Side-chain swaps in an antibody against 4a-hydroxytetrahydrobiopterin dehydratase

The target, from a Gammaproteobacteria bacterium: MGNVEQGIRERLARELPQWSLEQDHLRRHYATGGWRTSMLLANGISHLAELAWHHPDLEVSWGGVVVRLRTHSENAITDKDFELAAMIEQSATWRPAEGSSLEGAPRQGQWRYLDEA

The starting antibody Fv: VH: DVQLQESGPSLVKPSQTLSLTCSVTGDDTKYGYRSWIRKFPGNRLEYMGYVMYSGYSYYNPSLKSRISITRDTSKNQYYLDLNSVTTEDTATYYCANGAAEYWGQGTLVTVSA VL: DIVLTQSPATLSVTPGNSVSLSCRASQSIGDNLHWYQQKSHESPRLLIKYVSTRESGIPSRFRGRGRGTRFRLSINSVETEDFGMYFCQQISEGLYTFGGGTKLEIK

Backbone model:
């Protein structure tokens, strides 16, 4: 494993444990309970990407969304990729803090947002 | 620079819920999640699970029905709740950063009648 | 589930001698293995990341090697401060399981 690759994997293990390095991209699979949630998530990711002006490749299916990030202009993985990945992860997996009046999305059943890990 | 400190009861009765708090001080911005790990008598370690700064949690399947790991980032606190404890849950409980690069000092919790 | 098996369970050594501790994974984990040390009355401390990368401040007498399913931690010229428990940990997939540990004690 080269020094650059190990550095990326170490940063992922510290910051984004559900993301991996695959084919020179940061990669994440969000498992969902169906097409409705997959499209909601894809739209949310697209919204963040437009605001950040940095865009992932998305693969949307009934079972979920695969997100792939790379900085094509640099032909490398850069801080832009990590920063957008963190924004996406924070948004997609967000839950209310302990003691909030917000209940958060159901964890089980047909209305869940993401499948539990 | 970063310090992790577990707090909570040292004695819990069977069938009750074990509740622990991890308090974090210092700059911990390079870690995206907090872990709970326990060490049993006999020196076996078990990775119990973690919570992301976002609030999403991931649990060891052996504990999935009994465990809850949550956070309050405004207080820099992270919580472990383990329901329906038995004497087999007697262990030293640690909070840790990431996969376990930094560990708290640990707190011994004894489960007995 | 990935199971890590450490051997021996206990290893007795005279200070100054060298030792090798084994960790075996039930399936290939590539180089996704960490080593930890825990001395009496202390919390575990990360020694080596990804098989062979020593953490900052870890003496060069600690050396790791292996890949796939078989891994070793070597300690050349054991010093009195090295006695304690040693654990391997996989970080390949799932939640990050630990081996059962090897106790390094004075002969």
């Amino acid at each position: 494993m080269g020094n650059v690759e190990q550095g990326i994997r170490e940063r992922l293990a510290r910051e984004l444990p559900q993301w991996s390095l695959e084919q020179d991209h940061l990669r994440r699979h969000y498992a969902t309970g169906g097409w409705r949630t997959s499209m909601l998530l894809a739209n949310g990711i697209s919204h963040l990407a437009e605001l950040a002006w940095h865009h992932p490749d998305l693969e949307v299916s009934w079972g979920g969304v695969v997100v792939r990030l790379r900085t094509h202009s640099e032909n490398a993985i850069t801080d832009k990729d990590f920063e957008l990945a963190a924004m996406i992860e924070q948004s997609a997996t967000w839950r209310p803090a302990e003691g909030s009046s917000l209940e958060g999305a159901p964890r089980q059943g047909q209305w869940r947002y993401l499948d539990e890990a | 620079d970063v310090q992790l400190q577990e707090s909570g009861p040292s004695l819990v009765k069977p069938s009750q819920t074990l509740s622990l708090t991890c308090s974090v001080t210092g700059d911990d911005t390079k870690y995206g999640y907090r872990s709970w790990i326990r060490k049993f008598p006999g020196n076996r370690l078990e990775y119990m699970g973690y919570v992301m700064y976002s609030g999403y949690s991931y649990y060891n399947p052996s504990l999935k029905s009994r465990i809850s790991i949550t956070r309050d980032t405004s207080k820099n606190q992270y919580y472990l709740d383990l329901n329906s404890v038995t004497t087999e849950d007697t262990a030293t409980y640690y909070c840790a950063n990431g996969a376990a690069e930094y560990w708290g000092q640990g707190t011994l919790v004894t489960v007995s009648a | 589930d990935i199971v890590l098996t450490q051997s021996p369970a206990t290893l007795s050594v005279t200070p100054g001698n060298s030792v090798s501790l084994s960790c075996r994974a039930s399936q290939s984990i590539g180089d996704n293995l960490h080593w930890y040390q825990q001395k009496s009355h202390e919390s575990p401390r990360l020694l080596i990341k990804y098989v062979s990368t020593r953490e900052s401040g870890i003496p060069s007498r600690f050396r790791g090697r292996g890949r796939g399913t078989r891994f070793r931690l070597s300690i050349n010229s054991v010093e009195t401060e090295d006695f304690g428990m040693y654990f391997c940990q996989q970080i390949s997939e799932g939640l990050y399981t630990f081996g059962g540990g090897t106790k390094l004690e004075i002969k």

Antibody residues carry H: or L: for the heavy or light chain and are numbered sequentially along each chain. Residues without a prefix are the target's. Every structure and binding outcome here is computed, not measured.

The site covers a helix bearing Gln6, Glu10, Ala13 and Arg14, the following loop with Pro17 and Gln18, a helix bearing Glu89 and Thr93, and loops toward the C-terminus. The light chain meets the start of the first helix, and the heavy chain covers the rest. Each variant is made from, and compared with, the baseline, meaning the best design so far.

1. What happens with H:Gly32Lys, H:Tyr56Gly, L:Arg54Leu and L:Ile91Asn? The modelled interaction gets stronger, and this variant becomes the baseline. In CDR-H1, H:Lys32 keeps the backbone hydrogen bond to Arg14 and adds contact with Glu15, whose charge suits a lysine. In CDR-H2, H:Tyr56 lay against Thr93 and bonded to the Asp115 backbone, whereas glycine makes a main-chain hydrogen bond with Thr93. L:Asn91 only grazes Ala13, and L:54 has no steady contact either way. The credit cannot be divided among the swaps.

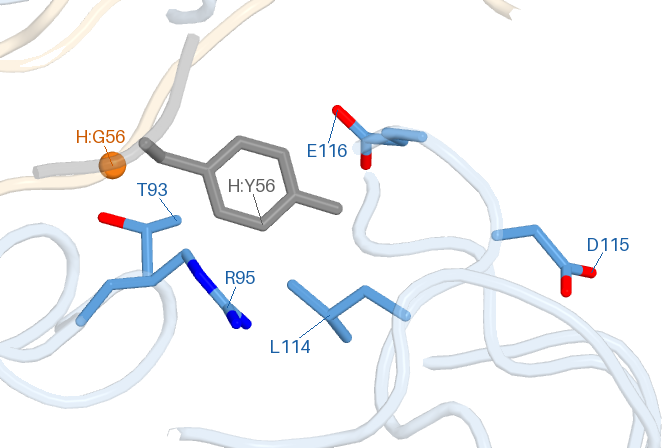
H:Tyr56Gly near Thr93, Arg95 and Asp115, with the old side chain gray, the new one orange and target residues blue. Throughout, dashed lines are the polar contacts of just the one model drawn; the text counts only contacts that most of the models share.

2. How do H:Ala99Asp and L:Asn91Ile fare in the CDR3 loops? The variant scores far below the baseline and has no reliable pose. Both original residues brush Ala13. Isoleucine at L:91 was compatible with the starting complex, so suspicion falls on the aspartate, which may bring a charge against a small nonpolar residue that cannot compensate it.

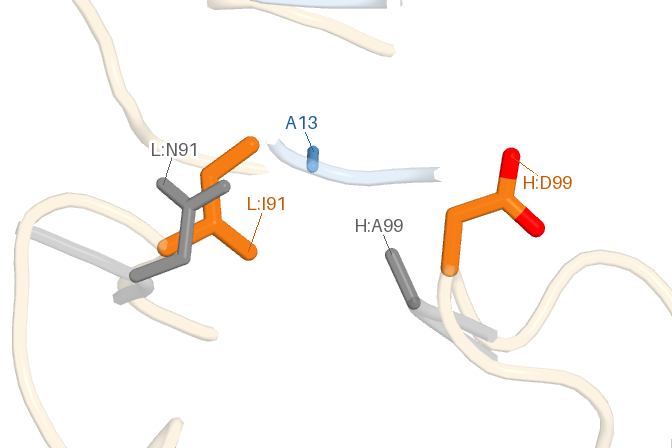
H:Ala99Asp and L:Asn91Ile beside Ala13.

3. What comes of pairing H:Tyr33Thr with H:Gly55Pro? The pair is computed to be strongly unfavorable, with no trustworthy placement on the target. H:Tyr33 hydrogen-bonds to the Ala13 backbone and rests against Ala13, Arg14 and Pro17, a span threonine is probably too short to cover. H:Gly55 only skims Thr93 and Arg95, but proline could distort its loop.

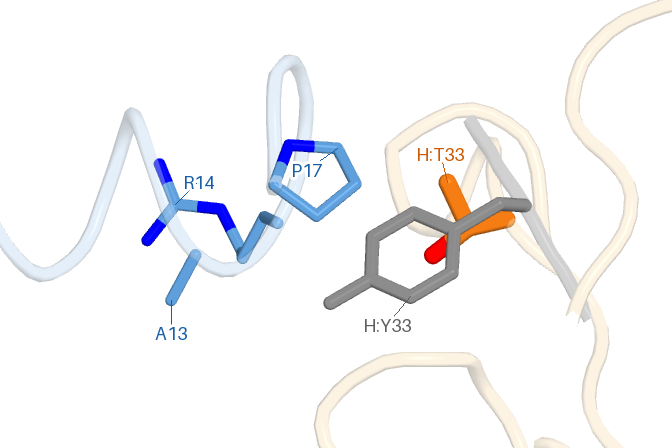
H:Tyr33Thr near Ala13, Arg14 and Pro17, with the variant superimposed on the baseline's pose.

4. What about H:Tyr31Phe, H:Tyr33Met, H:Gly56Tyr and L:Thr53Ser? This variant is predicted to bind much more weakly, and its position is uncertain. Methionine has neither the ring nor the hydroxyl that H:Tyr33 uses around Ala13, a plausible cause. Phenylalanine keeps a ring to offer Arg14, serine keeps a hydroxyl to offer Gln6, and tyrosine at H:56, by Thr93, restores the starting residue. These seem milder, though none is tested alone.

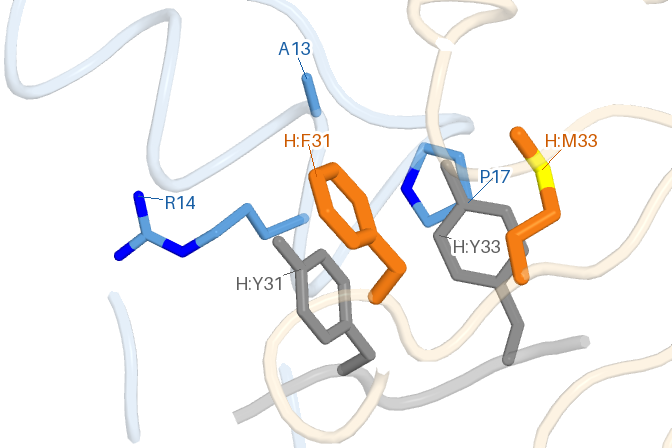
H:Tyr33Met and H:Tyr31Phe with Ala13, Arg14 and Pro17.

5. Where do H:Lys32Asn, H:Tyr58Leu and L:Gly30Asp leave the design? It scores far below the baseline, without a dependable pose. Asparagine removes the long, positive side chain that lay against Glu15. Leucine cannot repeat the hydrogen bond to Glu89 made by H:Tyr58, which also touches Gln18. L:Gly30 has no steady contact, though replacing a glycine can strain a loop. This variant alone cannot separate these effects.

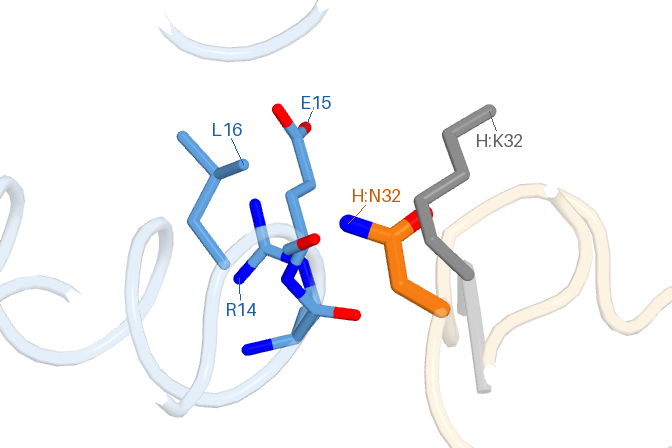
H:Lys32Asn near Arg14, Glu15 and Leu16, with the variant overlaid on the baseline's pose.

6. What is the effect of H:Tyr33Leu, L:Lys49Arg and L:Tyr50Met? The modelled interaction gets much weaker, and no convincing arrangement emerges. L:Tyr50, in CDR-L2, lies across Met1, Gln6, Arg9 and Glu10 and bonds to the Arg9 backbone. Neither it nor H:Tyr33 gets a replacement able to hydrogen-bond like a hydroxyl, which probably loosens the hold on this helix. Arginine keeps the charge that the framework residue L:Lys49 uses in its salt bridge with Glu10, but is bulkier.

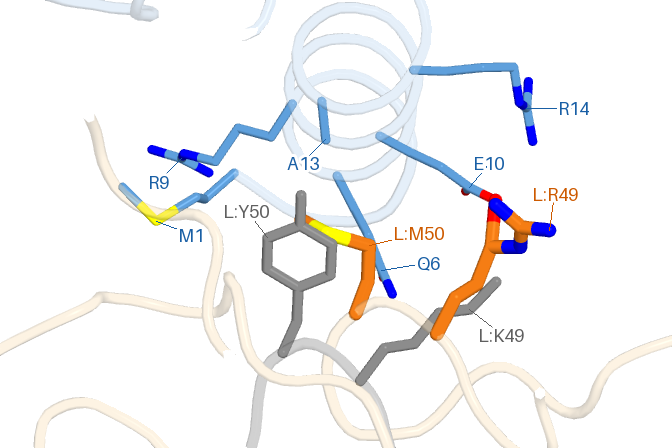
L:Tyr50Met and L:Lys49Arg beside Met1, Gln6, Arg9, Glu10 and Arg14.

7. How does a variant with H:Tyr31Phe, H:Tyr50Lys, H:Tyr59Gly and L:Asp31Ile compare? It is predicted to bind far more weakly and cannot be placed with confidence. H:Tyr50, in CDR-H2, rests on Pro17 and hydrogen-bonds to Gln18. Aromatic rings pair well with proline, and lysine offers no such flat face. The other swaps alter contacts with Arg14 (H:31), Met1 (L:31) and, marginally, Arg107 (H:59), so the cause may be shared.

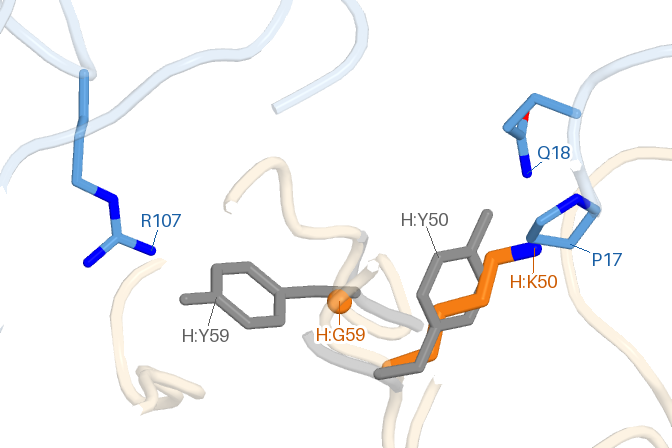
H:Tyr50Lys and H:Tyr59Gly with Pro17, Gln18 and Arg107, the variant set onto the baseline's pose.

8. What do H:Tyr31Trp and L:Asn91Asp do? The variant scores about level with the baseline, which stays in place. Tryptophan leans on Arg14 as tyrosine did, suggesting room for a larger ring, and L:Asp91 still just grazes Ala13. Elsewhere, H:Lys64 gains contact with Ala117 while L:Tyr50 lets go of Gln6 and Arg9, changes that may offset each other.

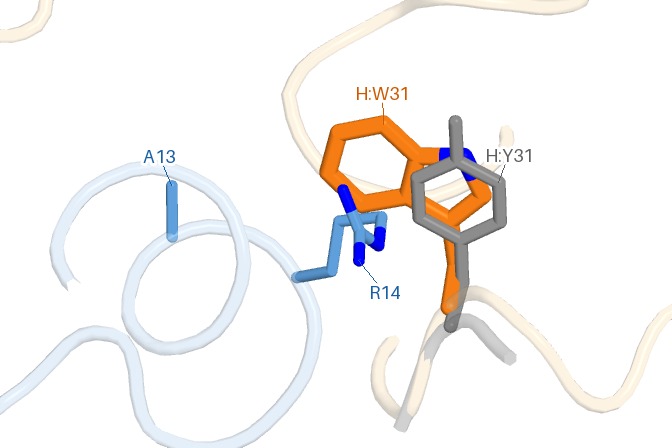
H:Tyr31Trp next to Ala13 and Arg14.

9. How do H:Tyr50Val and H:Ser57Val work out in CDR-H2? They are computed to be highly unfavorable, leaving the pose unresolved. Valine is hydrophobic, but it lacks tyrosine's broad surface for Pro17 and cannot bond to Gln18 through its side chain. H:Ser57 hardly reaches Ala117, so the tyrosine is the likelier loss.

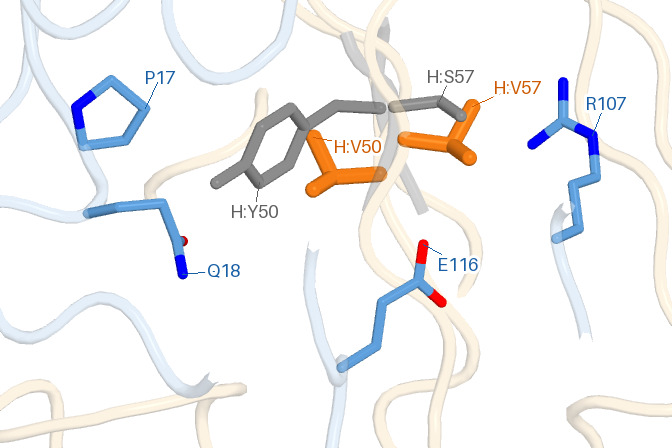
H:Tyr50Val and H:Ser57Val with Pro17, Gln18, Arg107 and Glu116.

10. What follows from H:Ser57Asn, L:Asn32Tyr, L:Tyr50Arg and L:Thr53Lys? Predicted binding is much weaker, with no credible pose. The swaps remove the L:Tyr50 ring from the first helix and the L:Thr53 hydroxyl that bonds to Gln6. They also add positive charge near Arg9, which may repel it despite the nearby Glu10. H:Ser57 and L:Asn32 had only glancing contacts, with Ala117 and Arg9 respectively.

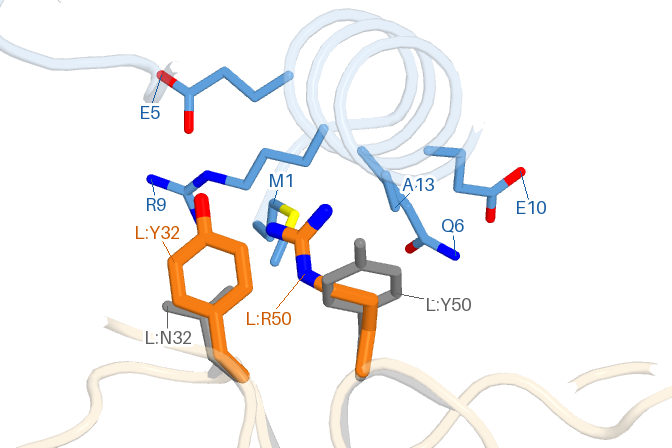
L:Tyr50Arg and L:Asn32Tyr near Met1, Gln6, Arg9 and Glu10, with the variant superimposed on the baseline's pose.

11. And H:Tyr50Lys together with L:Lys49Tyr? The variant scores far below the baseline, and its placement is unreliable. H:50 again loses the ring and hydroxyl that serve Pro17 and Gln18, while a neutral tyrosine at L:49 cannot form the salt bridge with Glu10. Either loss could be enough.

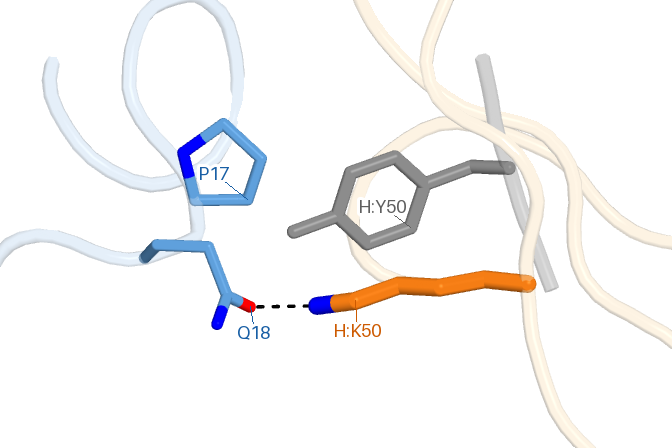
H:Tyr50Lys beside Pro17 and Gln18.

12. What results from H:Thr29Ser, H:Tyr58Leu and L:Glu93Leu? This variant is predicted to bind more tightly and becomes the baseline. H:Leu58 gives up the hydrogen bond to Glu89 but stays against Gln18. In CDR-L3, L:Leu93 also meets Gln18, where glutamate made no steady contact, so closer nonpolar packing may explain the gain. H:Met52 moves from Pro17 to Glu89, and H:29 makes no lasting contact before or after. Leucine at H:58 is evidently tolerable here, which points to its companions in variant 5.

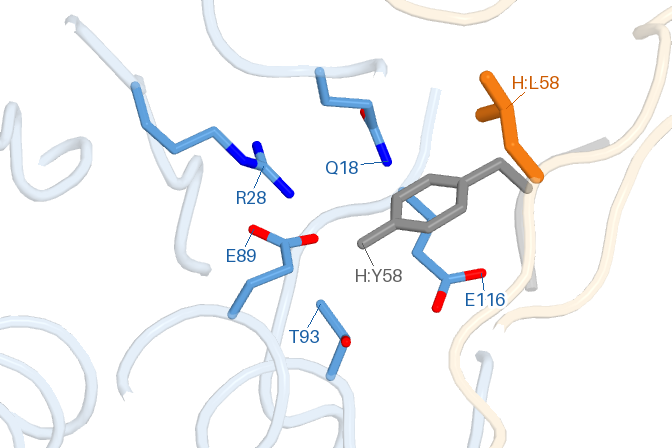
H:Tyr58Leu with Gln18, Arg28, Glu89 and Thr93.

13. What is the result of H:Gly98Ala with L:Lys49Arg? The modelled interaction gets far weaker. L:Arg49 keeps the salt bridge with Glu10 but brings its positive charge close to Arg14. H:Lys30 and H:Tyr31 lose contact with Arg14, and H:Lys32 loses its backbone bond to it. A new salt bridge from H:Glu101 to Arg14 apparently does not compensate. Repulsion is a reasonable explanation, although H:Ala98, which grazes Pro17 as well as Ala13, may contribute.

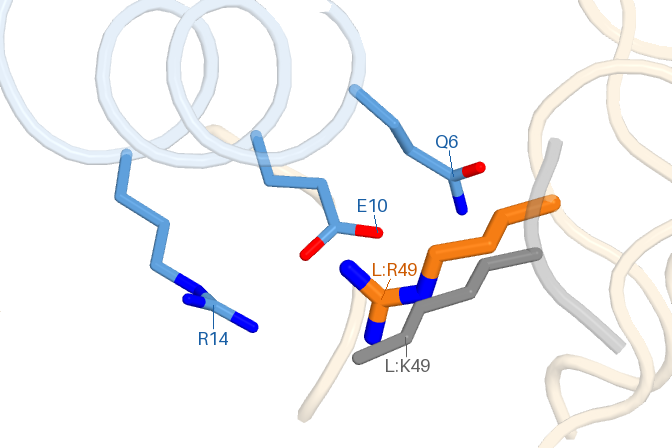
L:Lys49Arg with Gln6, Glu10 and Arg14.

14. How do H:Ala100Leu and L:Leu95Lys perform in the CDR3 loops? The pair is computed to be favorable and is carried forward. L:Lys95 reaches Ala117, which leucine did not steadily touch, and may suit the target's acidic C-terminal end. H:100 has no steady contact with either side chain, yet its neighbors gain: H:Ala99 forms a backbone hydrogen bond with Ala13, and H:Glu101 settles against Arg14. The leucine may therefore help by shaping the loop. H:Ser54 loses its backbone bond to Arg95.

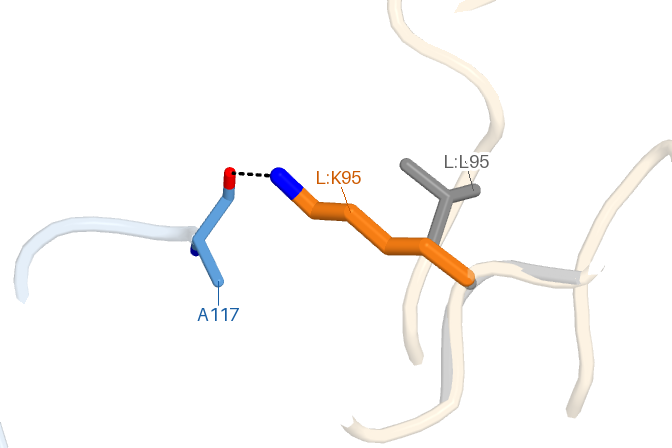
L:Leu95Lys beside Ala117.

15. What happens with H:Ser54His and H:Tyr59Phe in CDR-H2? The variant scores far below the baseline, and the antibody shifts on the target. Histidine keeps serine's contact with Gln90 and adds a hydrogen bond involving the backbone. H:Phe59 lies against Arg95 and Arg107, where tyrosine only brushed Arg107. But H:Tyr33 loses its bond to Ala13 and its contact with Ala13 and Arg14, touching Leu16 instead. The new contacts seem to cost a more valuable one.

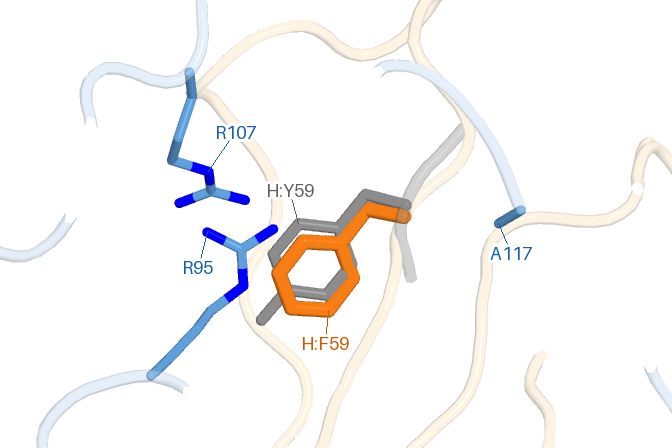
H:Tyr59Phe with Arg95, Arg107 and Ala117, the baseline antibody overlaid on the new pose.

The best design is variant 14, which also carries the swaps of variants 1 and 12. It is predicted to bind far more tightly than the starting antibody, with a confidently modelled interface.

Its sequence: VH: DVQLQESGPSLVKPSQTLSLTCSVTGDDSKYKYRSWIRKFPGNRLEYMGYVMYSGGSLYNPSLKSRISITRDTSKNQYYLDLNSVTTEDTATYYCANGALEYWGQGTLVTVSA VL: DIVLTQSPATLSVTPGNSVSLSCRASQSIGDNLHWYQQKSHESPRLLIKYVSTLESGIPSRFRGRGRGTRFRLSINSVETEDFGMYFCQQNSLGKYTFGGGTKLEIK

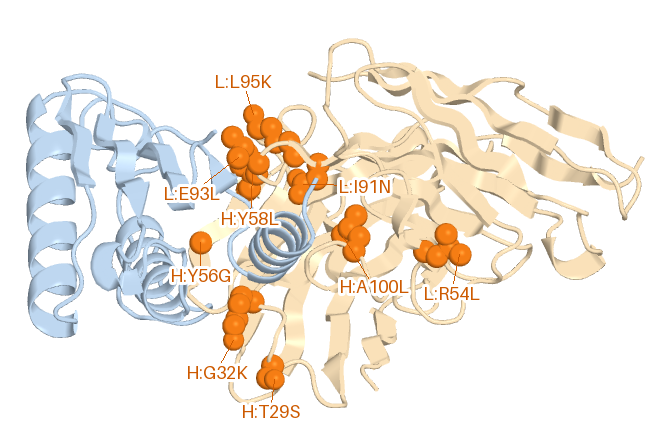
The final complex, with the target pale blue, the antibody pale orange and side chains that differ from the start as orange spheres.

The predictions favor tyrosines at H:33 for Ala13, Arg14 and Pro17, at H:50 for Pro17 and Gln18, and at L:50 for the helix face around Arg9. Every variant replacing one of them scores far lower, though always with other swaps present. They also favor lysine at L:49 for Glu10, threonine at L:53 for Gln6, and tyrosine or tryptophan at H:31 for Arg14.

Around this core, the higher-scoring combinations place lysines by Glu15 (H:32) and the C-terminus (L:95), glycine by Thr93 (H:56), and leucines at H:58, H:100 and L:93, the last against Gln18. The predictions argue against a negative charge at H:99, an arginine at L:49 crowding Arg14, and CDR-H2 changes that draw H:Tyr33 away from Ala13.